# Side-chain swaps in a nanobody against a GIY-YIG nuclease family protein

The target is a bacterial GIY-YIG nuclease family protein.

Target sequence: MTETRLEGPFRLTVDEIDSAIGAKTAGTFAIGHVDHLGRFVVQHVGRSDSDLRAQLRNKIGAEPYFKHLCFGTPKEAFEKECELFHAFQPPGNFLHPERPPGTDWKCPCCLVMSFRR

Starting nanobody: ELQLVESGGGLVQAGGSLTVSCAASGFTFSLWDMGWSRQAPGKERELVAMISISGRTIYADTVEGRFTISRDNAKNTLYLQMNSLKPEDTAMYYCVAYYAVIDGDDGIVSEYWGQGTQVTVSG

Predicted starting complex, target first:
Amino acid sequence: MTETRLEGPFRLTVDEIDSAIGAKTAGTFAIGHVDHLGRFVVQHVGRSDSDLRAQLRNKIGAEPYFKHLCFGTPKEAFEKECELFHAFQPPGNFLHPERPPGTDWKCPCCLVMSFRR
Amino acid sequence: ELQLVESGGGLVQAGGSLTVSCAASGFTFSLWDMGWSRQAPGKERELVAMISISGRTIYADTVEGRFTISRDNAKNTLYLQMNSLKPEDTAMYYCVAYYAVIDGDDGIVSEYWGQGTQVTVSG
Repeated sequence: MTETRLEGPFRLTVDEIDSAIGAKTAGTFAIGHVDHLGRFVVQHVGRSDSDLRAQLRNKIGAEPYFKHLCFGTPKEAFEKECELFHAFQPPGNFLHPERPPGTDWKCPCCLVMSFRR
Repeated sequence: ELQLVESGGGLVQAGGSLTVSCAASGFTFSLWDMGWSRQAPGKERELVAMISISGRTIYADTVEGRFTISRDNAKNTLYLQMNSLKPEDTAMYYCVAYYAVIDGDDGIVSEYWGQGTQVTVSG
């Protein structure tokens, strides 16, 4: 069980993306759908290093809903994406999140994933 | 009680084809994402393929183009069609039922594994 702190769910539409995310910013997201019990079923996680709104707009049509969290730095968004990837292993994500070329960022979860569920 | 029973494994020559199946019971199959994972002796398990409740499929790079995952919700059965088999495909193949949710702030993962079916590819 992982405390996600993601905001939402919001409908994955231009209007709801722009209303939920007020500025050009780094951030992490999950997209998915809502089941009959009102729970957000995670299908894909991702991030943007600079413009979370643009990244979510590219996902319109893939899933009906999104959850998100904005960060002041792209490193924080990368670390959160790693956390969500390890926590959920979503069917839309086969590959571990990649850091930008030229960075030395490390996934906070890879060495301890045996006890994270 | 949730059960996943794999079948269809066996010995096959390199270049050959094989279909493995997973019979599911004890849950509403159509509401769960399903997948195949495999483990060769002395190696870490690896995810081979997944199929979502909407029918979207994802494949590991090592099998893309050769393997096809499918599901039949009327029969509660998951399939993996394996073509152009290679000796490195030799592994125990596991059916996995998968349900990952966020409920409020809490991430909850339910993950169930079958006992596996052995696939052996002779070169």

All structures and outcomes here are computed predictions, unverified by measurement.

## D105S

The binder's Asp105 (numbering runs sequentially along each chain) sits in CDR3 and hydrogen-bonds through its backbone to target Thr4. Against the target, D105S is predicted to perform worse than the start, so Asp stays. The variant cannot be placed reliably on the target, which leaves the loss unexplained.

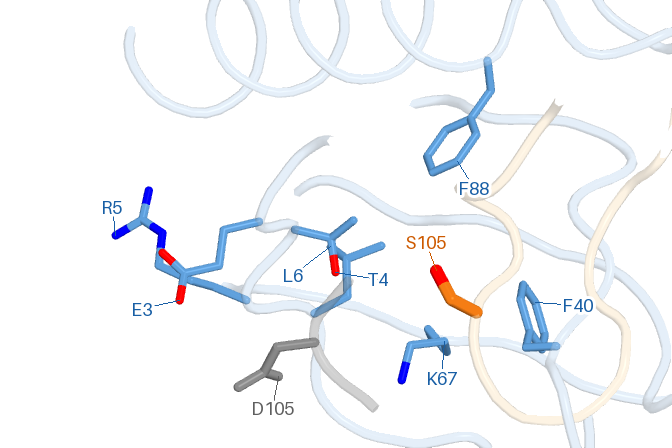
D105S laid onto the earlier pose, with the old side chain gray, the new one orange, and target residues including Glu3, Thr4 and Arg5 blue. Here and below, any dashes link polar atoms that lie close in one sampled model; some don't hold up in repeat predictions, and the text doesn't count them.

## I53Y

Ile53, in the binder's CDR2, has no steady contact with the target. If I53Y is introduced, the predicted verdict is a large improvement, and this becomes the best design so far. Tyr53 hydrogen-bonds to target His33 and Glu63 and lies against them and Gln43, while binder Ala60 gains contact with target Phe94. A ring with a polar tip probably suits this polar patch, where isoleucine has no hydrogen bonds to offer.

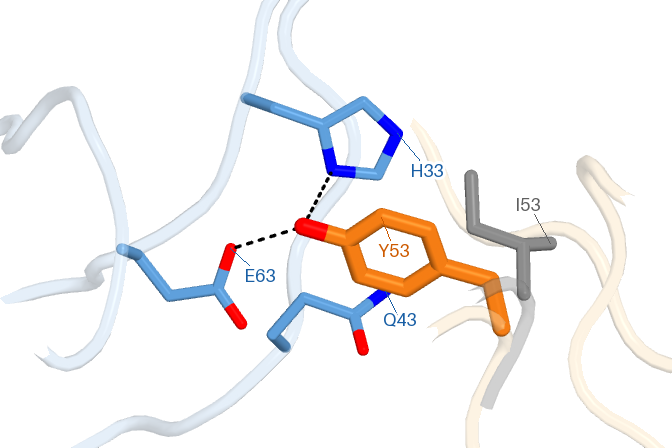
I53Y beside target His33, Gln43 and Glu63.

## Y98R

Tyr98, at the start of the binder's CDR3, also lacks a steady partner. Taken alone, Y98R may well tighten binding, according to the model, and it is carried forward with Tyr53. Arg98 hydrogen-bonds to the backbone of target Phe88 and rests against Gln89. Its long, flexible side chain seems to bring a donor to a carbonyl that tyrosine leaves unused.

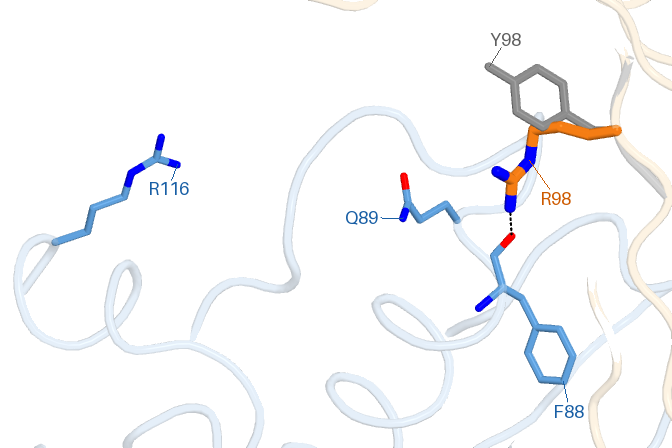
Y98R with target Phe88, Gln89 and Arg116.

## Y53N

This swap puts a small amide in place of binder Tyr53, which bonds to target His33 and Glu63 and leans on Gln43. As far as predicted binding goes, Y53N is detrimental, and Tyr stays. Asn53 only grazes target His33 and Gln43, so polarity is apparently not enough without the ring's reach and surface.

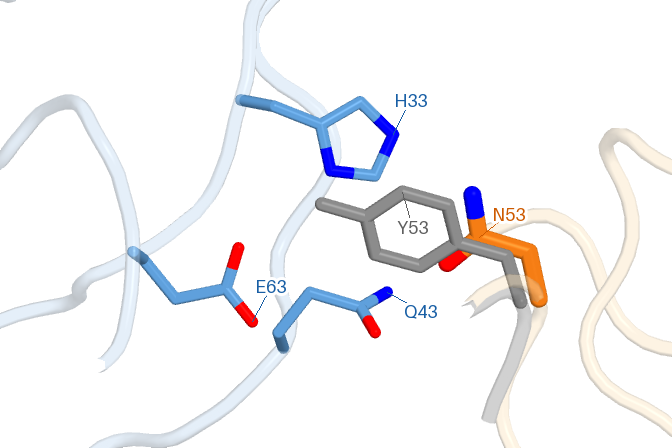
Y53N with target His33, Gln43 and Glu63.

## D105S+V109T

In CDR3, Asp105 holds target Thr4 but sits near the like charge of target Glu3, while Val109 touches target Phe88. The model classes the pair as affinity-neutral, and neither swap is kept. Ser105 retains the backbone bonds and Thr109 bonds to the backbone of target Ala87, but binder Arg98 loses its bond to target Phe88. Gains and losses may simply cancel.

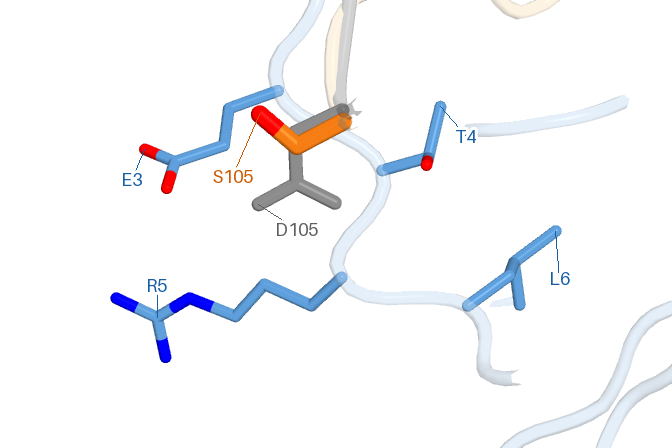
D105S alongside target Glu3 to Leu6.

## D103G+D105N

Both swaps remove a CDR3 acid: Asp103 lies against target Arg39, and Asp105 pairs with target Thr4. Against the target, this variant is predicted to do far worse than the best design so far, and it is dropped. The binder shifts, the Thr4 bonds disappear, and both new residues merely brush target Phe40. Glycine may loosen the loop, although its effect is not isolated here.

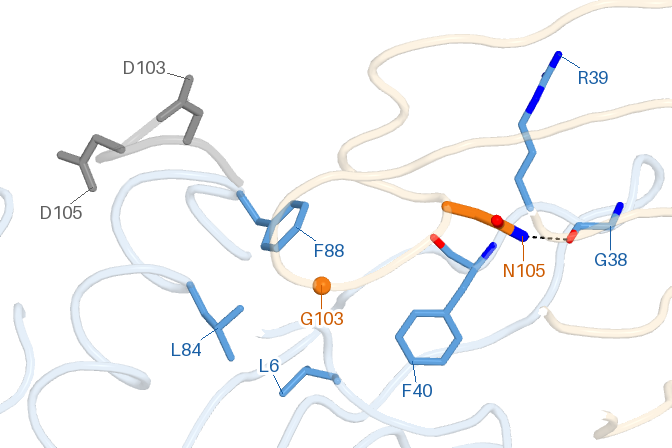
D103G+D105N, with the old binder laid onto the new pose, near target Arg39, Phe40 and Phe88.

## S52Y

The small Ser52 of CDR2 sits against target Pro91. With S52Y introduced, the computed verdict is severe impairment, so Ser stays. Tyr52 still meets Pro91, but the salt bridge from binder Arg56 to target Glu63 is lost. The ring probably needs more room than there is and disturbs the neighboring part of CDR2.

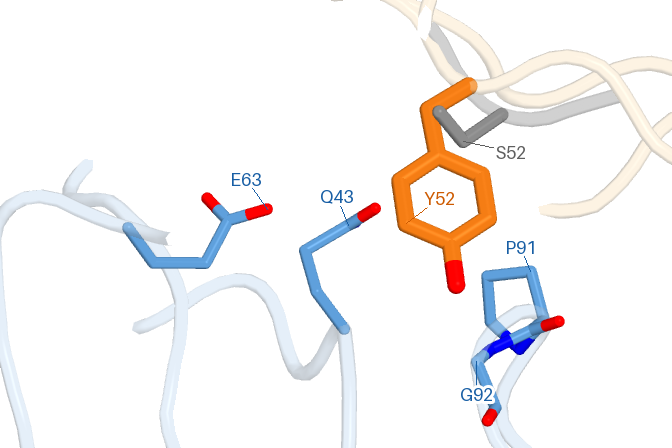
S52Y among target Gln43, Glu63, Pro91 and Gly92.

## A100F

Ala100 of CDR3 pairs backbone to backbone with target Val42 and touches target Phe88. On its own, A100F is expected to bind far less tightly than the best design so far, and it is rejected. No dependable pose emerges, so the reason is a guess: a phenyl ring may not fit where the main chains run so close.

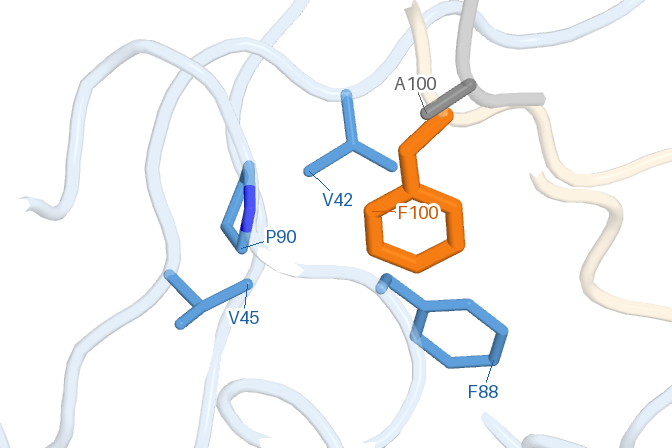
A100F with target Val42, Val45, Phe88 and Pro90.

## D105R

This swap reverses the charge of binder Asp105, which bonds to target Thr4 next to the acidic Glu3. For predicted binding, D105R is neutral, and it is not kept. Arg105 forms a salt bridge with target Glu3 and preserves the main-chain pairing with Thr4, though the other backbone bond to that residue goes. The bridge may be too exposed to water to give a net gain.

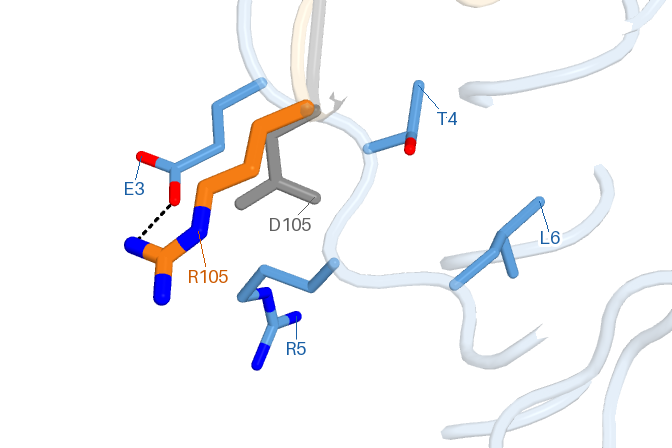
D105R alongside target Glu3 to Leu6.

## D105E

Here binder Asp105, beside target Glu3 and Thr4, becomes a longer acid. The computed classification is affinity-neutral, and Asp remains. Glu105 keeps both the backbone bonds to Thr4 and the like charge near Glu3. Read with D105R, this suggests that charge here matters little.

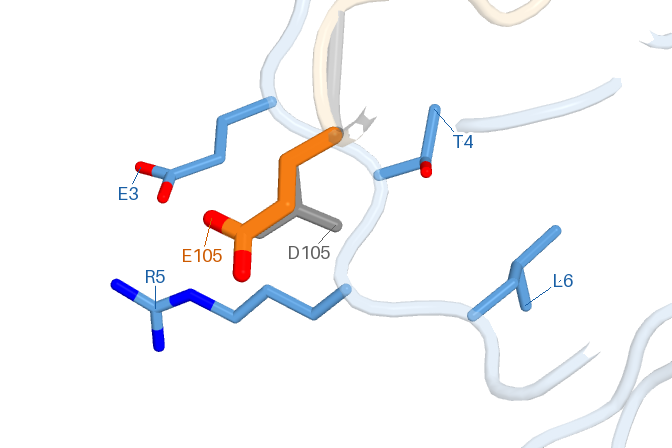
D105E alongside target Glu3 to Leu6.

## Y59F+I102L

Tyr59 of CDR2 only skims target Phe94, whereas Ile102 of CDR3 nestles among target Thr4, Phe40, Val42, Lys67 and Phe88 and pairs with the Phe40 backbone. Against the target, the variant is modelled as worse than the best design so far and is set aside. Both new residues keep the old partners, and binder Ile58 loses touch with target Gly92, as it also does in neutral variants. The contacts therefore do not explain the drop.

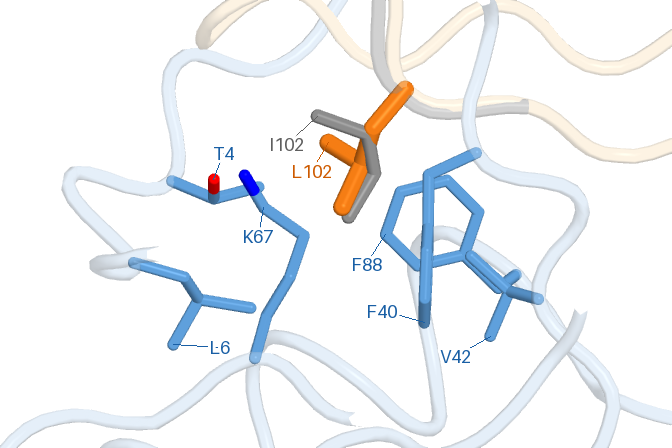
I102L among target Thr4, Phe40, Val42, Lys67 and Phe88.

## I58L+D105N

Ile58 of CDR2 rests on target Gly92 and Phe94, and binder Asp105 holds target Thr4 near Glu3. If both swaps are introduced, the predicted verdict is improvement, and they join Tyr53 and Arg98 in the best design so far.

Leu58 extends its contact to target Asn93, and binder Met50 now reaches target Phe94. Asn105 keeps the Thr4 bonds and adds a hydrogen bond to the backbone of target Arg5, although binder Asp106 now lies near target Glu3. The fuller packing, the new bond or both could be responsible.

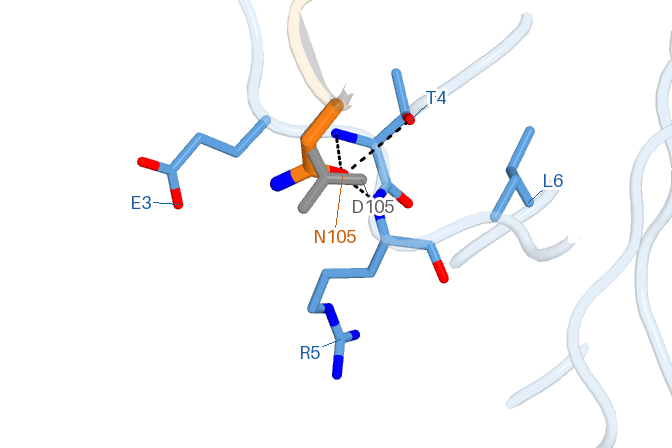
D105N with target Glu3, Thr4, Arg5 and Leu6.

## S52I+A100L

Two small binder residues grow together: Ser52, against target Pro91, and Ala100, against target Val42 and Phe88. This variant is expected to bind far less tightly than the best design so far and is discarded. The new residues keep those partners, and some contacts form elsewhere, but binder Asp33, Met50 and Arg56 lose their respective holds on target Pro91, Phe94 and Glu63. Added bulk probably unseats the binder, in line with the single swaps at both positions.

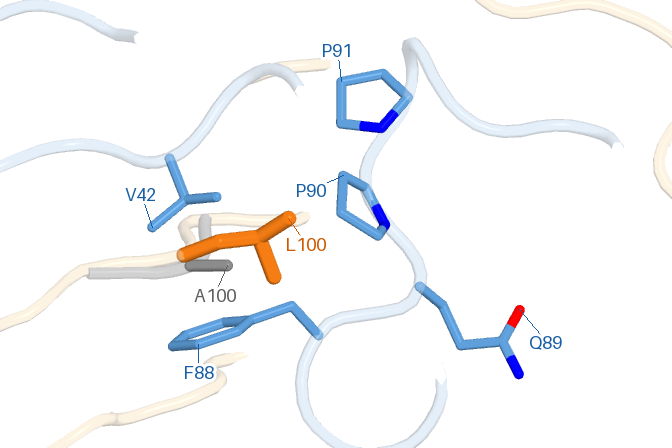
A100L with target Val42 and Phe88 to Pro91.

## N105I

Binder Asn105 bonds to target Thr4 through its backbone and to the Arg5 backbone through its side chain. As far as modelled binding goes, N105I is detrimental, so Asn stays. Ile105 keeps the Thr4 bonds and touches target Glu3, but cannot bond to Arg5. That suggests the amide makes a contribution of its own.

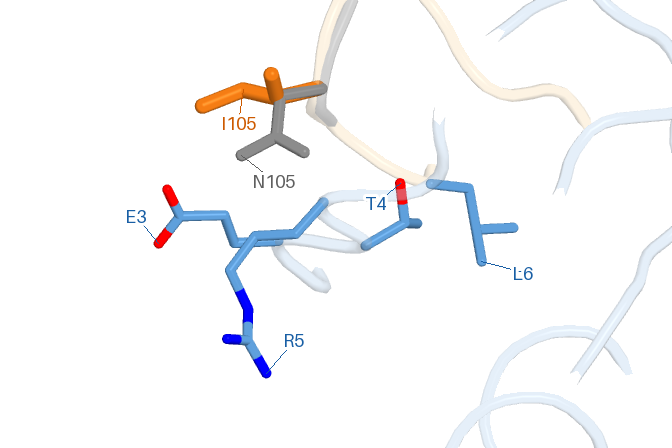
N105I alongside target Glu3 to Leu6.

## N105Y+G107N

Binder Asn105 and Gly107 both grip the target's N-terminal stretch, the former at Thr4 and Arg5, the latter at the Thr2 backbone. The prediction classes this pair as affinity-reducing, and it is not kept. Those hydrogen bonds all vanish, leaving Tyr105 against target Glu3 and Asn107 against target Phe88. The loop seems to fall out of register, whether from the ring's bulk or the loss of glycine's flexibility.

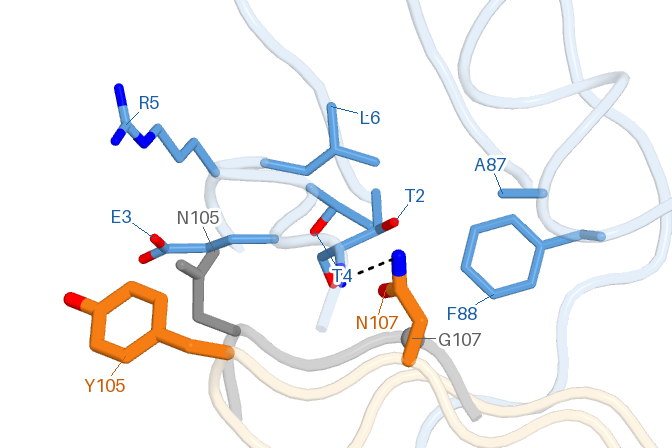
N105Y+G107N with target Thr2 to Leu6, Ala87 and Phe88.

## S52R+I108G

Binder Ser52 touches target Pro91, while Ile108 of CDR3 makes only glancing contact with target Phe88. Against the target, the variant is predicted to fare far worse than the best design so far and is dropped. Arg52 bonds to the backbone of target Gln43, but binder Asp33 loses target Gln43 and Pro91, and binder Arg56 loses its salt bridge. Crowding at position 52 again fits, though Gly108 may also slacken CDR3.

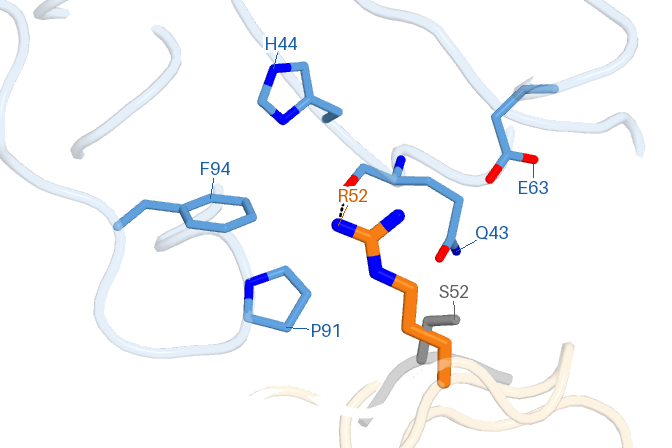
S52R near target Gln43, Glu63 and Pro91.

## Y53N+I102R

Binder Tyr53 bonds to target His33 and Glu63, and binder Ile102 fills the largely hydrophobic site around target Phe40, Val42 and Phe88. With both swaps introduced, the computed verdict is severe impairment, and neither is kept. The model finds no convincing placement. Asn53 is already unfavorable alone, and burying arginine beside target Lys67 plausibly adds to the cost.

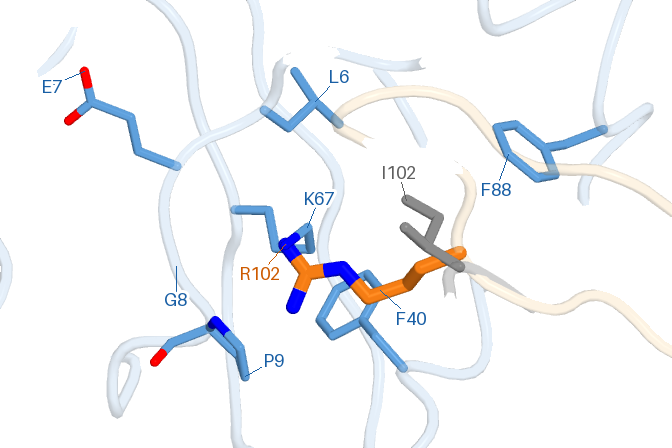
I102R laid onto the earlier pose, near target Leu6, Phe40, Lys67 and Phe88.

## Y99E

Tyr99 of CDR3 hydrogen-bonds to target Asp35 and covers target Val41. Taken alone, Y99E is predicted to weaken binding greatly, so Tyr stays. Glu99 gains a salt bridge with target Arg39 but brings a like charge up to Asp35, and binder Leu47, Met50 and Leu58 lose contacts around target Gly92 and Phe94. Repulsion and lost packing likely outweigh the bridge.

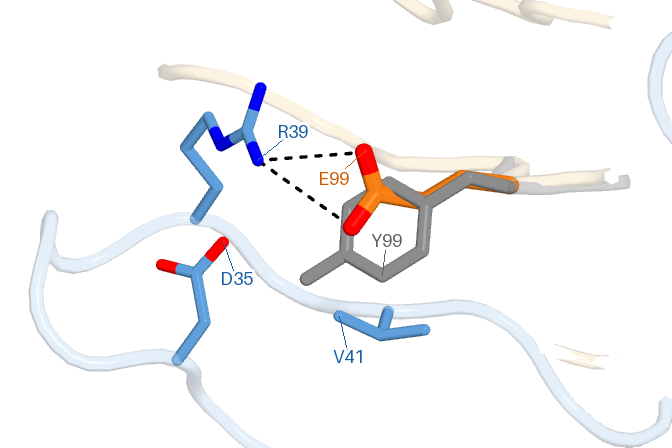
Y99E with target Asp35, Arg39 and Val41.

## Y53S+N105D

These swaps replace binder Tyr53, bonded to target His33 and Glu63, and binder Asn105, bonded to target Thr4 and Arg5. For predicted binding, the pair is strongly detrimental, and it is rejected. Ser53 scarcely reaches target His33 and Gln43, while Asp105 gives up the Arg5 bond and puts an acid back beside target Glu3. Both probably contribute, in unknown shares.

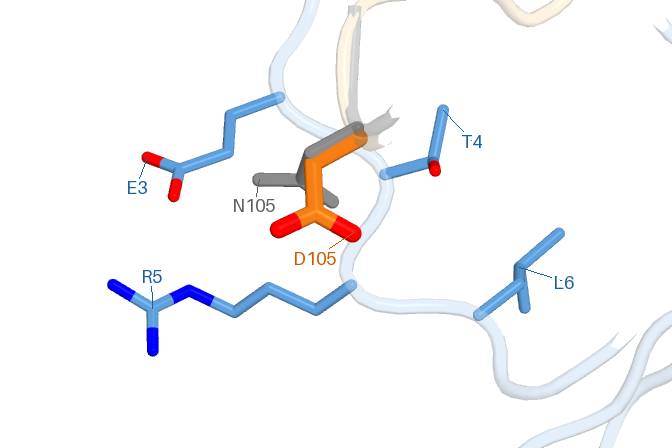
N105D alongside target Glu3 to Leu6.

## I53Y+I58L+Y98R+D105N

The best design overall carries these four swaps. It is predicted to bind far better than the start, with a confidently modelled interface.

Final nanobody: ELQLVESGGGLVQAGGSLTVSCAASGFTFSLWDMGWSRQAPGKERELVAMISYSGRTLYADTVEGRFTISRDNAKNTLYLQMNSLKPEDTAMYYCVARYAVIDGNDGIVSEYWGQGTQVTVSG

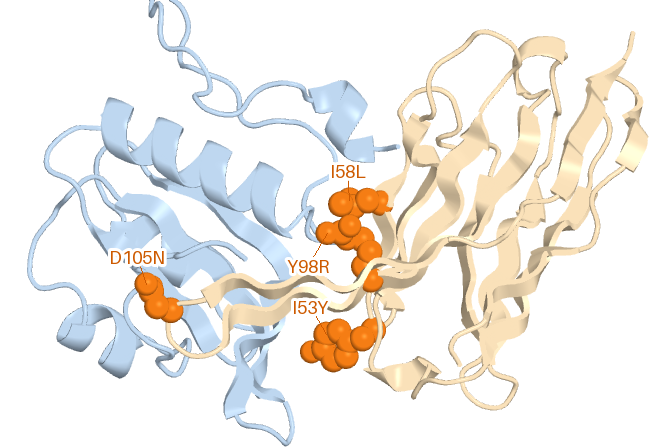
The whole final complex, with the target pale blue, the binder pale orange, and side chains that differ from the start as orange spheres.

## What this target wants from a binder

The predictions favor a CDR3 that pairs its backbone with the target's: binder Ala100 with Val42, Ile102 with Phe40, Asn105 with Thr4 and Gly107 with Thr2. Along that loop they prefer a long donor, Arg98, for the target's Phe88 carbonyl, a hydroxyl-bearing ring, Tyr99, for target Asp35 and Val41, and a hydrophobic residue at 102, where isoleucine is the safest choice. Position 105 accepts either charge, but an amide that reaches the target's Arg5 backbone appears best.

In CDR2, they favor tyrosine at 53 for the polar patch of target His33, Gln43 and Glu63. They also favor keeping binder Arg56 paired with that glutamate, and hydrophobic side chains such as Met50 and Leu58 over the target's Pro91 to Phe94 loop.

They disfavor bulk at binder positions 52 and 100, short side chains at 53 and an acid at 99. Arginine at 102, glycine at 103 or 108 and replacement of Gly107 also look risky, though each is seen only alongside another swap. A new salt bridge is not in itself a predicted gain, especially when established contacts are lost with it.